# Antibody substitutions against HypA

Our target is hydrogenase maturation factor HypA from an Archaeoglobi archaeon.

Target sequence: MHEYSVAYQIYETLKNVISEREDVKRVRKVSLEIGELTMINPEQLEFCFRAIISDDELMSSAELEIEMKKAEVECGRCGRIDEPIMGIFICPKCGGTLKISGGRDLIIKSVDLEVES

Starting antibody Fv, with VH and VL each numbered sequentially: VH: QVQLQQSGAELSKPGASVKMSCKASGYTSRAALMHWIKQRPGQGLEWIGYIMSTPTIYEYNQNFKDKATLTADKSSSTAYMELSSLTSEDSAVYYCARGPIYLDYWGQGTTLTVSS VL: DIQLTQSPSSLAVSAGDNVTMSCKSSQSLLLQFFNRNYLAWYQQKPGQSPKLLIYWASTRNSGVPDRFTGSGSGTDFTLTISRVQVEDLAIYYCHQYLSGVTFGGGTKLEIK

Here is the predicted structure of the unmutated complex.
Amino acid sequence: MHEYSVAYQIYETLKNVISEREDVKRVRKVSLEIGELTMINPEQLEFCFRAIISDDELMSSAELEIEMKKAEVECGRCGRIDEPIMGIFICPKCGGTLKISGGRDLIIKSVDLEVES
Amino acid sequence: QVQLQQSGAELSKPGASVKMSCKASGYTSRAALMHWIKQRPGQGLEWIGYIMSTPTIYEYNQNFKDKATLTADKSSSTAYMELSSLTSEDSAVYYCARGPIYLDYWGQGTTLTVSS
Amino acid sequence: DIQLTQSPSSLAVSAGDNVTMSCKSSQSLLLQFFNRNYLAWYQQKPGQSPKLLIYWASTRNSGVPDRFTGSGSGTDFTLTISRVQVEDLAIYYCHQYLSGVTFGGGTKLEIK
């Protein structure tokens, strides 16, 4: 399952980041930004991530917040295209070639930690 | 360290079913999937599927969807695979293997012989 | 539906030789936003279970001698064994874990 492999890499990345600290009591929230062109299903990703973190003492109660980001689509003749393009990257107005930018990234935006006082 | 202990060799007849087990023991620090892999004599490795019991996550190789049924019991740390409608094509060594996605622990294998 | 093709299917070398074997994927195994290749290598000695050697294309598993080196990215991957020893007689498999699970057909290494 693609979402499981992605979720595991997110988990490994977080583990590496928080392993540099000894004062972390738990992870409260992980915020992600996911491009729509990654083809990642956010509900499946969250399900897999929760399975992976379920036996990690620092992360097992963490909330996962996912924001999906659209790609930007331009036609050389018509300018920006705001309509959905389903499987065909041809301008719906003039039939010209579309330029697609963004929407292909996954970013860990923030990690909210509870630390010991 | 994690150890995977598989059930003993099986001798079965065509058309029957067999259920084999894989018990995990030792130190464990994270959730892991239990994979099952088939290896016929002189052949390569063929992935059957994986399962995790809590929460339930599974995936099957399409070629084994109607042949294999994977189950797991979290309380005993044991995974099971049932093979149905056995034929000579099912004669093989079957491994369980554990890991998050790459397989860092392997069982010793269970040899299944299907004879007429 | 990612296919892995290993080559050669077999080779025989003398102890002390250096050997190289290939694993080629039908699709890129590089997940760009993590900069990671989702490929592992396994060693299976006669009569034994497979053993993990390399994961993330180039990371050695604990206890694996440094004469085993994984390299490559995207679709082309290589396992190199420097100064091959008699105990390296085995079949070597690559494995992708990006989407589903696929094993390569294996490369059999024999020592003359």

Every structure and binding effect here is a computational prediction, not a measurement.

## VH Pro100Gly/VL Ser99Asp

Following VH Pro100Gly/VL Ser99Asp, the complex is predicted to be far more stable. In CDR-H3, the proline packs against target Tyr8, whereas glycine makes a backbone hydrogen bond to target Tyr4. In CDR-L3, the serine has no steady contact, but aspartate rests against target His2 and hydrogen-bonds to its backbone. Both new bonds plausibly help, though we cannot divide the credit. This mutant becomes our working design.

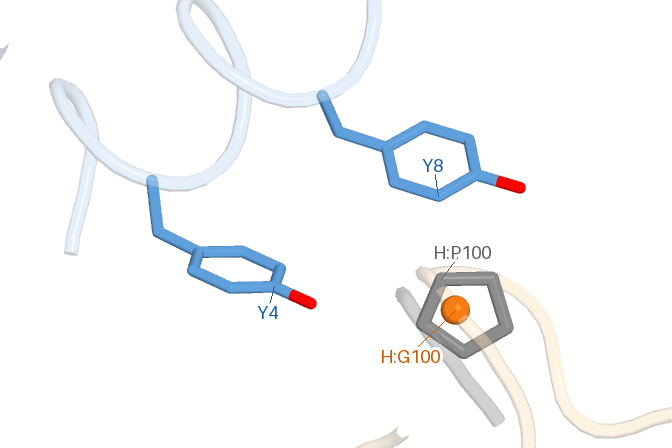
VH Pro100Gly beside target Tyr4 and Tyr8, with the old side chain gray, the new one orange and target residues blue. Only one of the repeated predictions is pictured each time, with dashes for its possible hydrogen bonds; only those that persist from model to model count as bonds in the text.

## VH Gly100Pro/Ile101Leu

This mutant's affinity is estimated to be close to that of the working design. Restoring proline trades the bond to target Tyr4 for packing on Tyr8. Next door, leucine keeps isoleucine's contacts with target Ser5 and Tyr8 and adds Tyr4, perhaps compensating. We keep the working design.

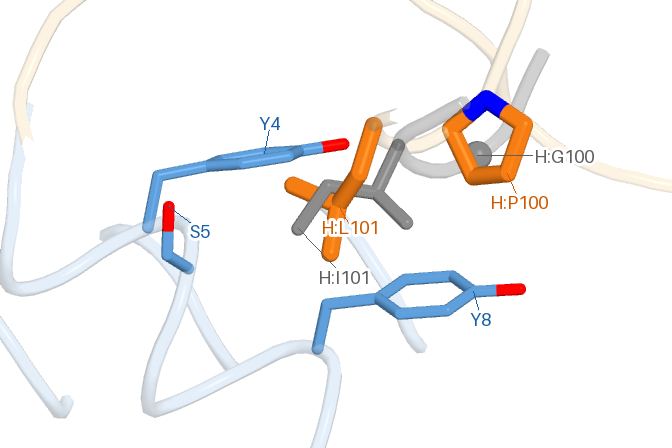
VH Gly100Pro/Ile101Leu with target Tyr4, Ser5 and Tyr8.

## VH Thr56Gly/Tyr58Arg

VH Thr56Gly/Tyr58Arg weakens predicted binding. The original CDR-H2 residues only graze target Phe47 and Met1, respectively, and their replacements make no steady contact. Between them, VH Ile57 loses its packing on target Tyr4 and Ala51, so the cost may come from unsettling the loop. Neither substitution stays.

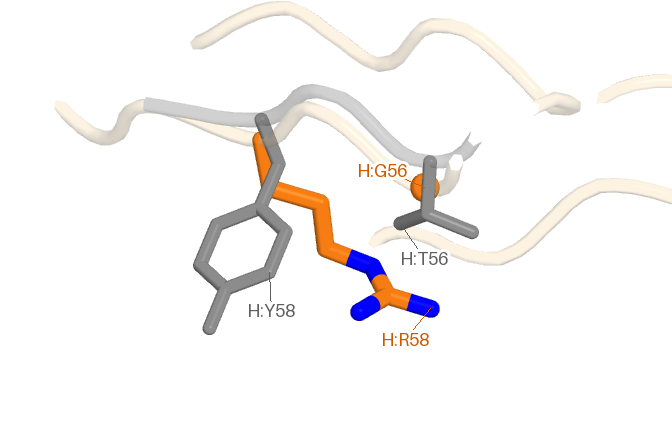
VH Thr56Gly/Tyr58Arg, with no target residue near enough to be drawn.

## VH Tyr58His/Ile101Trp

The computed effect of VH Tyr58His/Ile101Trp on target engagement is a large reduction. VH Tyr58 starts out brushing target Met1, while VH Ile101 lies against Ser5 and Tyr8. The mutant cannot be placed reliably on the target, so we have no new contacts to interpret. Tryptophan may be too bulky here, but that is a guess, and we drop both.

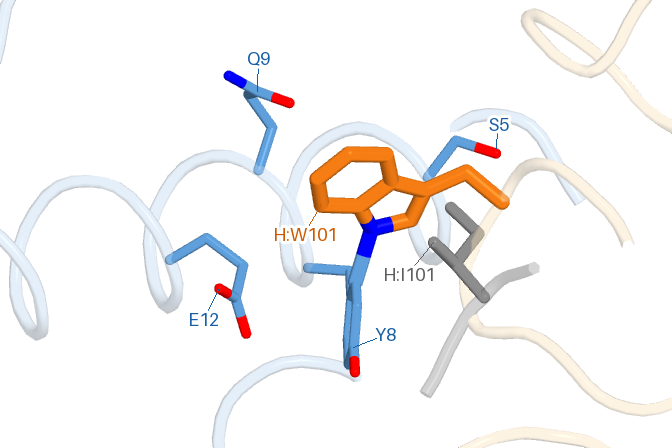
VH Ile101Trp with target Ser5, Tyr8, Gln9 and Glu12.

## VH Gly100Ile/VL Phe33Tyr

Against the working design, VH Gly100Ile/VL Phe33Tyr likely loses on binding by a wide margin. Isoleucine packs on target Tyr8 but gives up the backbone bond to Tyr4. In CDR-L1, tyrosine retains phenylalanine's contacts with target Thr38 and Leu106 while losing Ile40 and Asp105. Either change could be responsible, and neither is kept.

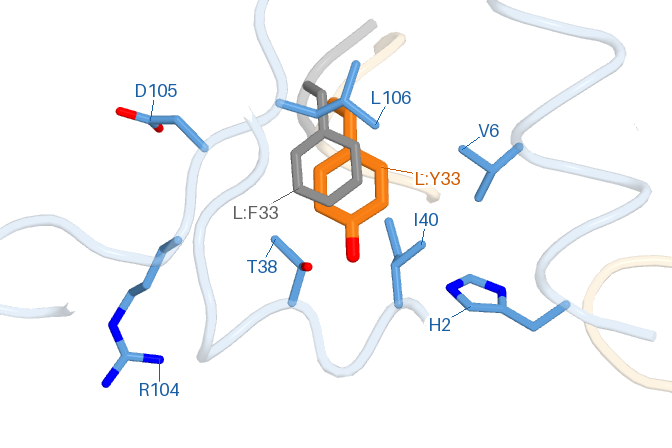
VL Phe33Tyr among target residues including Thr38, Ile40, Asp105 and Leu106.

## VH Thr56Met/VL Trp56His

Following VH Thr56Met/VL Trp56His, the modelled complex is about equally stable. Methionine, like threonine, only skims target Phe47. In CDR-L2, histidine preserves tryptophan's hydrogen bond to target Glu12, but the smaller ring no longer packs on Tyr8. New contacts from VL Leu31 and VL Tyr38 to target Gln9 may offset that. The working design stands.

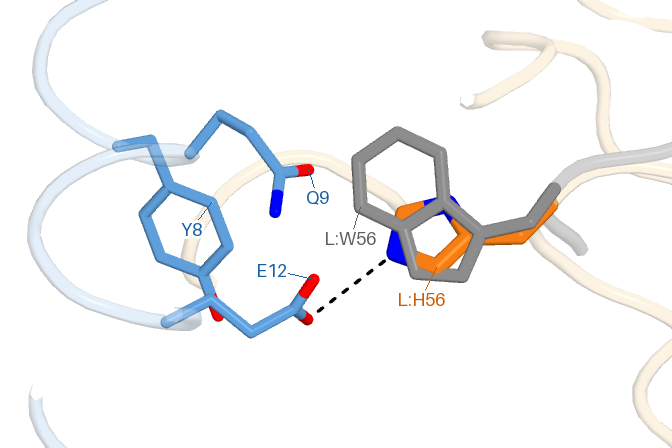
VL Trp56His with target Tyr8, Gln9 and Glu12.

## VL Phe33Pro

The VL Phe33Pro mutant's estimated affinity is about that of the working design. Phenylalanine covers target Thr38, Ile40, Asp105 and Leu106, whereas proline reaches only Leu106. The contacts do not explain why this costs so little, but the ring seems dispensable. With nothing gained, we retain phenylalanine.

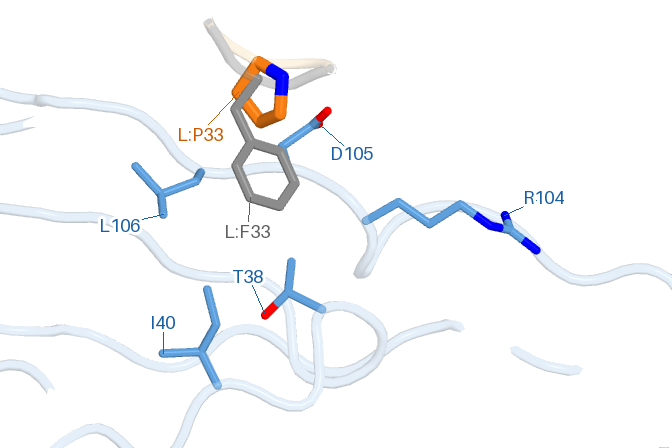
VL Phe33Pro with target Thr38, Ile40, Arg104, Asp105 and Leu106.

## VH Tyr50Leu/VL Phe34Met

VH Tyr50Leu/VL Phe34Met is expected to weaken binding. In CDR-H2, leucine loses tyrosine's faint contact with target Met1 and Tyr4. In CDR-L1, methionine still packs on target Gln9 and Leu106, exchanges Ile10 for Val6, and adds a backbone bond to Gln9. Nearby, VL Tyr38 loses its bond to target Ser5. Flexible aliphatic side chains may support this interface less well than the rings, and we discard the pair.

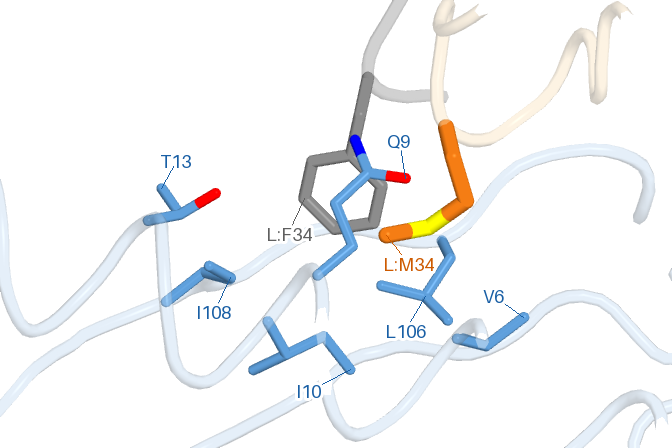
VL Phe34Met among target residues including Val6, Gln9, Ile10 and Leu106.

## VH Ala31Val/Ile101Glu

With VH Ala31Val/Ile101Glu, predicted target engagement falls sharply. In CDR-H1, alanine has only glancing contacts, while valine packs on target Tyr8, Tyr11 and Ile52. In CDR-H3, glutamate keeps isoleucine's contact with target Tyr8 but loses Ser5. So extra packing is no guarantee. Putting a charge where a hydrophobic side chain sits could be costly, although this pair cannot establish that. We keep neither.

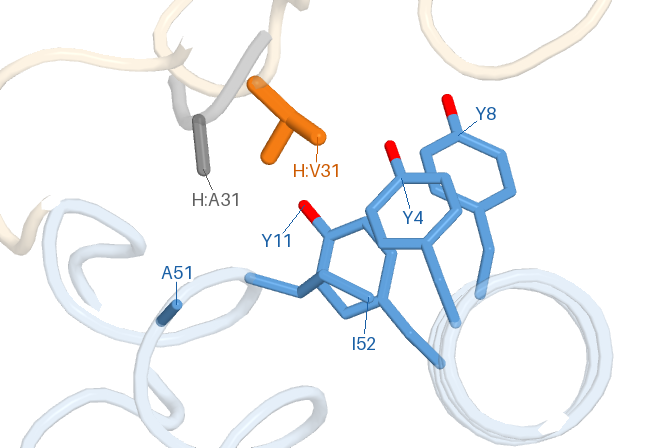
VH Ala31Val with target Tyr4, Tyr8, Tyr11, Ala51 and Ile52.

## VL Leu98Tyr

Against the working design, VL Leu98Tyr likely wins on binding. Both residues pack on target His2 and make backbone hydrogen bonds to His2 and Ser5. The new contacts appear elsewhere: VL Asp99 bonds to the backbone of target Met1, and VL Phe34 reaches Ile108. Perhaps the aromatic ring helps seat the VL loops. We carry tyrosine forward.

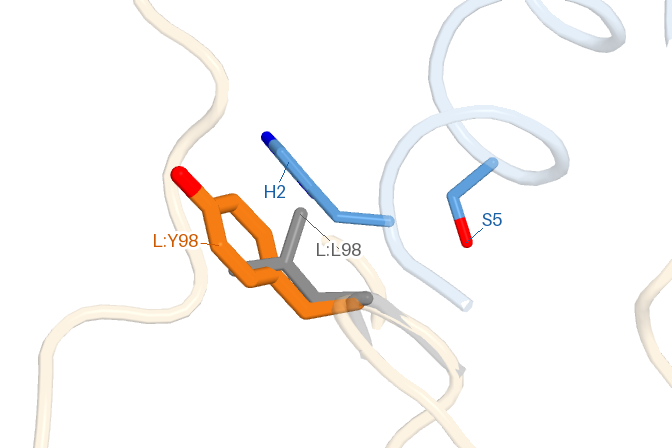
VL Leu98Tyr with target His2 and Ser5.

## VL Tyr97Glu/Asp99Asn

Following VL Tyr97Glu/Asp99Asn, the complex is computed to be much less stable. Glutamate preserves tyrosine's backbone bond to target Ser5. Asparagine keeps aspartate's contacts with target His2 but loses the bond to Met1, and VH Gly100 also loses its bond to target Tyr4. The negative charge may be better placed at VL 99, near the target's amino terminus, or the missing ring may matter. Both substitutions are dropped.

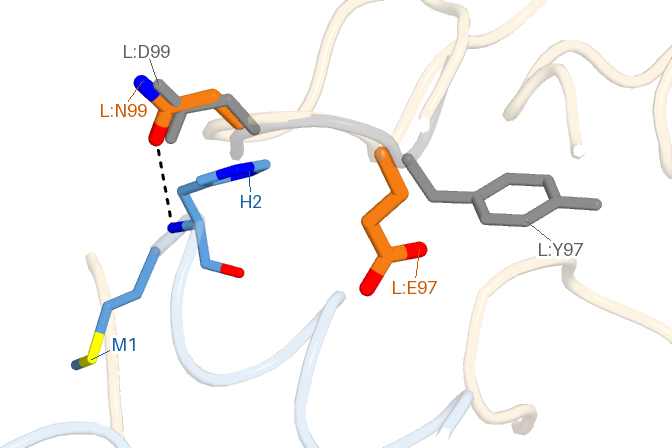
VL Tyr97Glu/Asp99Asn with target Met1 and His2.

## VH Gly100Pro/VL Gly100Leu

This mutant's affinity is estimated to be far below that of the working design. VH proline again replaces the bond to target Tyr4 with packing on Tyr8. VL leucine, like glycine, only brushes target Met1, and VH Glu59 loses its bond to that residue. Remember that proline is tolerated alongside VH Leu101, so we cannot simply blame it here. Both glycines stay.

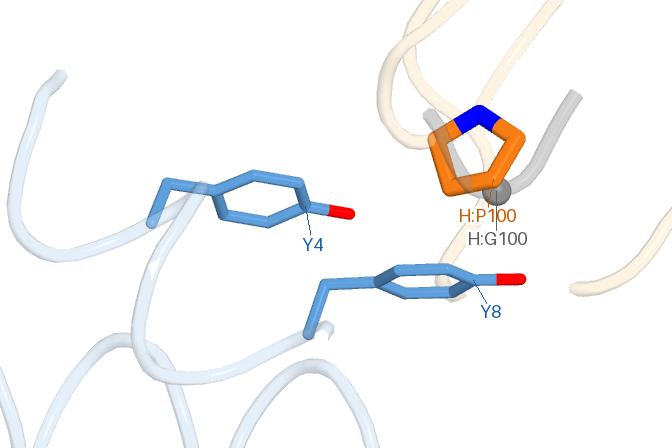
VH Gly100Pro with target Tyr4 and Tyr8.

## VL Phe33Trp/Tyr97His

VL Phe33Trp/Tyr97His strengthens binding in the prediction. Tryptophan keeps phenylalanine's packing on target Thr38, Ile40, Asp105 and Leu106, and adds a hydrogen bond to the Arg104 backbone, presumably through its indole NH. Histidine retains the backbone bond to target Ser5 and adds packing on Tyr4. VL Asp99 loses its bond to target Met1, suggesting that this bond is not essential. Either substitution could supply the gain, and both join the working design.

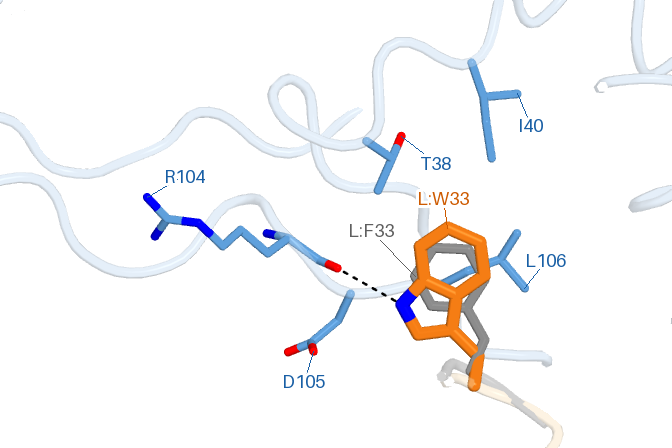
VL Phe33Trp with target Thr38, Ile40, Arg104, Asp105 and Leu106.

## VH Gly100Leu

On its own, VH Gly100Leu greatly reduces modelled target engagement. Leucine packs on target Tyr8, but the backbone bond to Tyr4 disappears, as does the contact between VH Ile101 and target Ser5. Isoleucine shows the same pattern, so a bulky side chain probably keeps CDR-H3 from settling against the helix. We retain glycine.

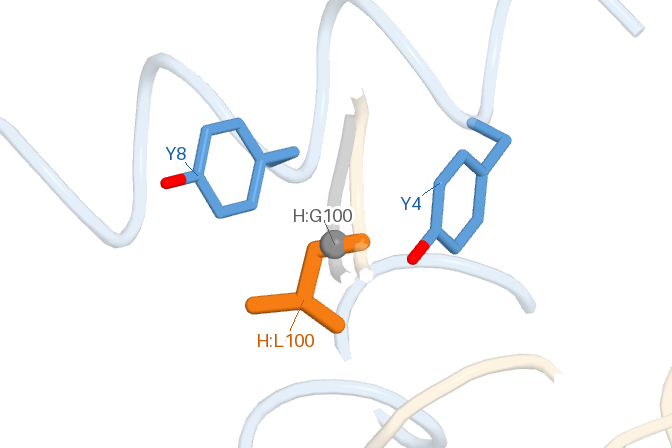
VH Gly100Leu with target Tyr4 and Tyr8.

## VL Tyr38Thr/Asp99His

Against the working design, VL Tyr38Thr/Asp99His likely loses heavily on binding. The CDR-L1 tyrosine packs on target Ser5 and hydrogen-bonds to its backbone and to Gln9, while the shorter threonine makes no steady contact. Histidine gives up aspartate's bond and packing at target His2, leaving only faint contact. Two polar anchors vanish together, which plausibly explains the loss. Neither substitution stays.

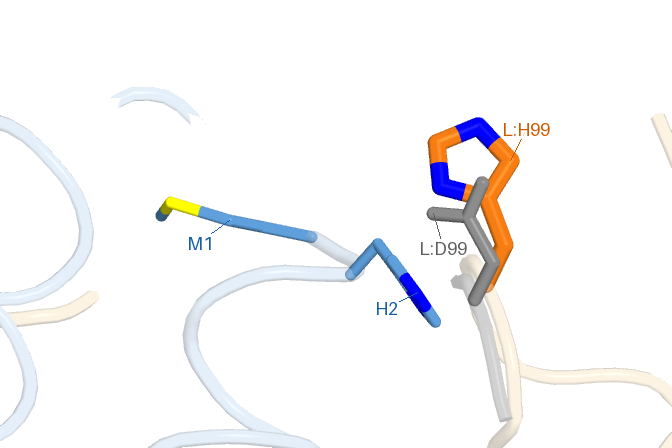
VL Asp99His with target Met1 and His2.

## What HypA wants from a binder

Our best design carries VH Pro100Gly and VL Phe33Trp/Tyr97His/Leu98Tyr/Ser99Asp. It is predicted to bind far better than the starting antibody, with a confidently modelled interface.

Final sequence: VH: QVQLQQSGAELSKPGASVKMSCKASGYTSRAALMHWIKQRPGQGLEWIGYIMSTPTIYEYNQNFKDKATLTADKSSSTAYMELSSLTSEDSAVYYCARGGIYLDYWGQGTTLTVSS VL: DIQLTQSPSSLAVSAGDNVTMSCKSSQSLLLQWFNRNYLAWYQQKPGQSPKLLIYWASTRNSGVPDRFTGSGSGTDFTLTISRVQVEDLAIYYCHQHYDGVTFGGGTKLEIK

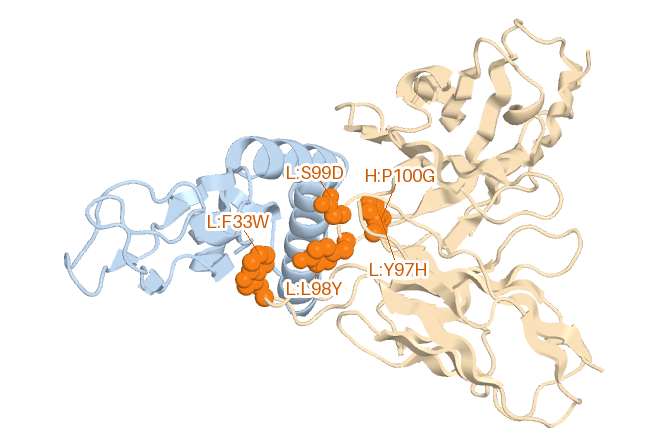
The final complex, with the target pale blue, the binder pale orange and side chains that differ from the start as orange spheres.

The predictions favor a close, hydrogen-bonded fit along the target's amino-terminal helix. That means glycine at VH 100 against target Tyr4, and a medium hydrophobic side chain at VH 101 against Ser5 and Tyr8. Around target His2 and Ser5, they favor histidine, tyrosine and aspartate at VL 97, 98 and 99, with VL Tyr38 linking Ser5 and Gln9.

Further out, the preferred design places VL Trp33 and VL Phe34 around target Leu106, although VL 33 also tolerates proline. CDR-H2 supplies hydrophobic packing on target Ala51, and VH Glu59 holds Met1.

The clearest thing to avoid is bulk at VH 100. With less certainty, because the evidence comes from paired substitutions, the predictions also disfavor tryptophan or glutamate at VH 101, glutamate at VL 97, shortening VL Tyr38 and replacing VL Asp99.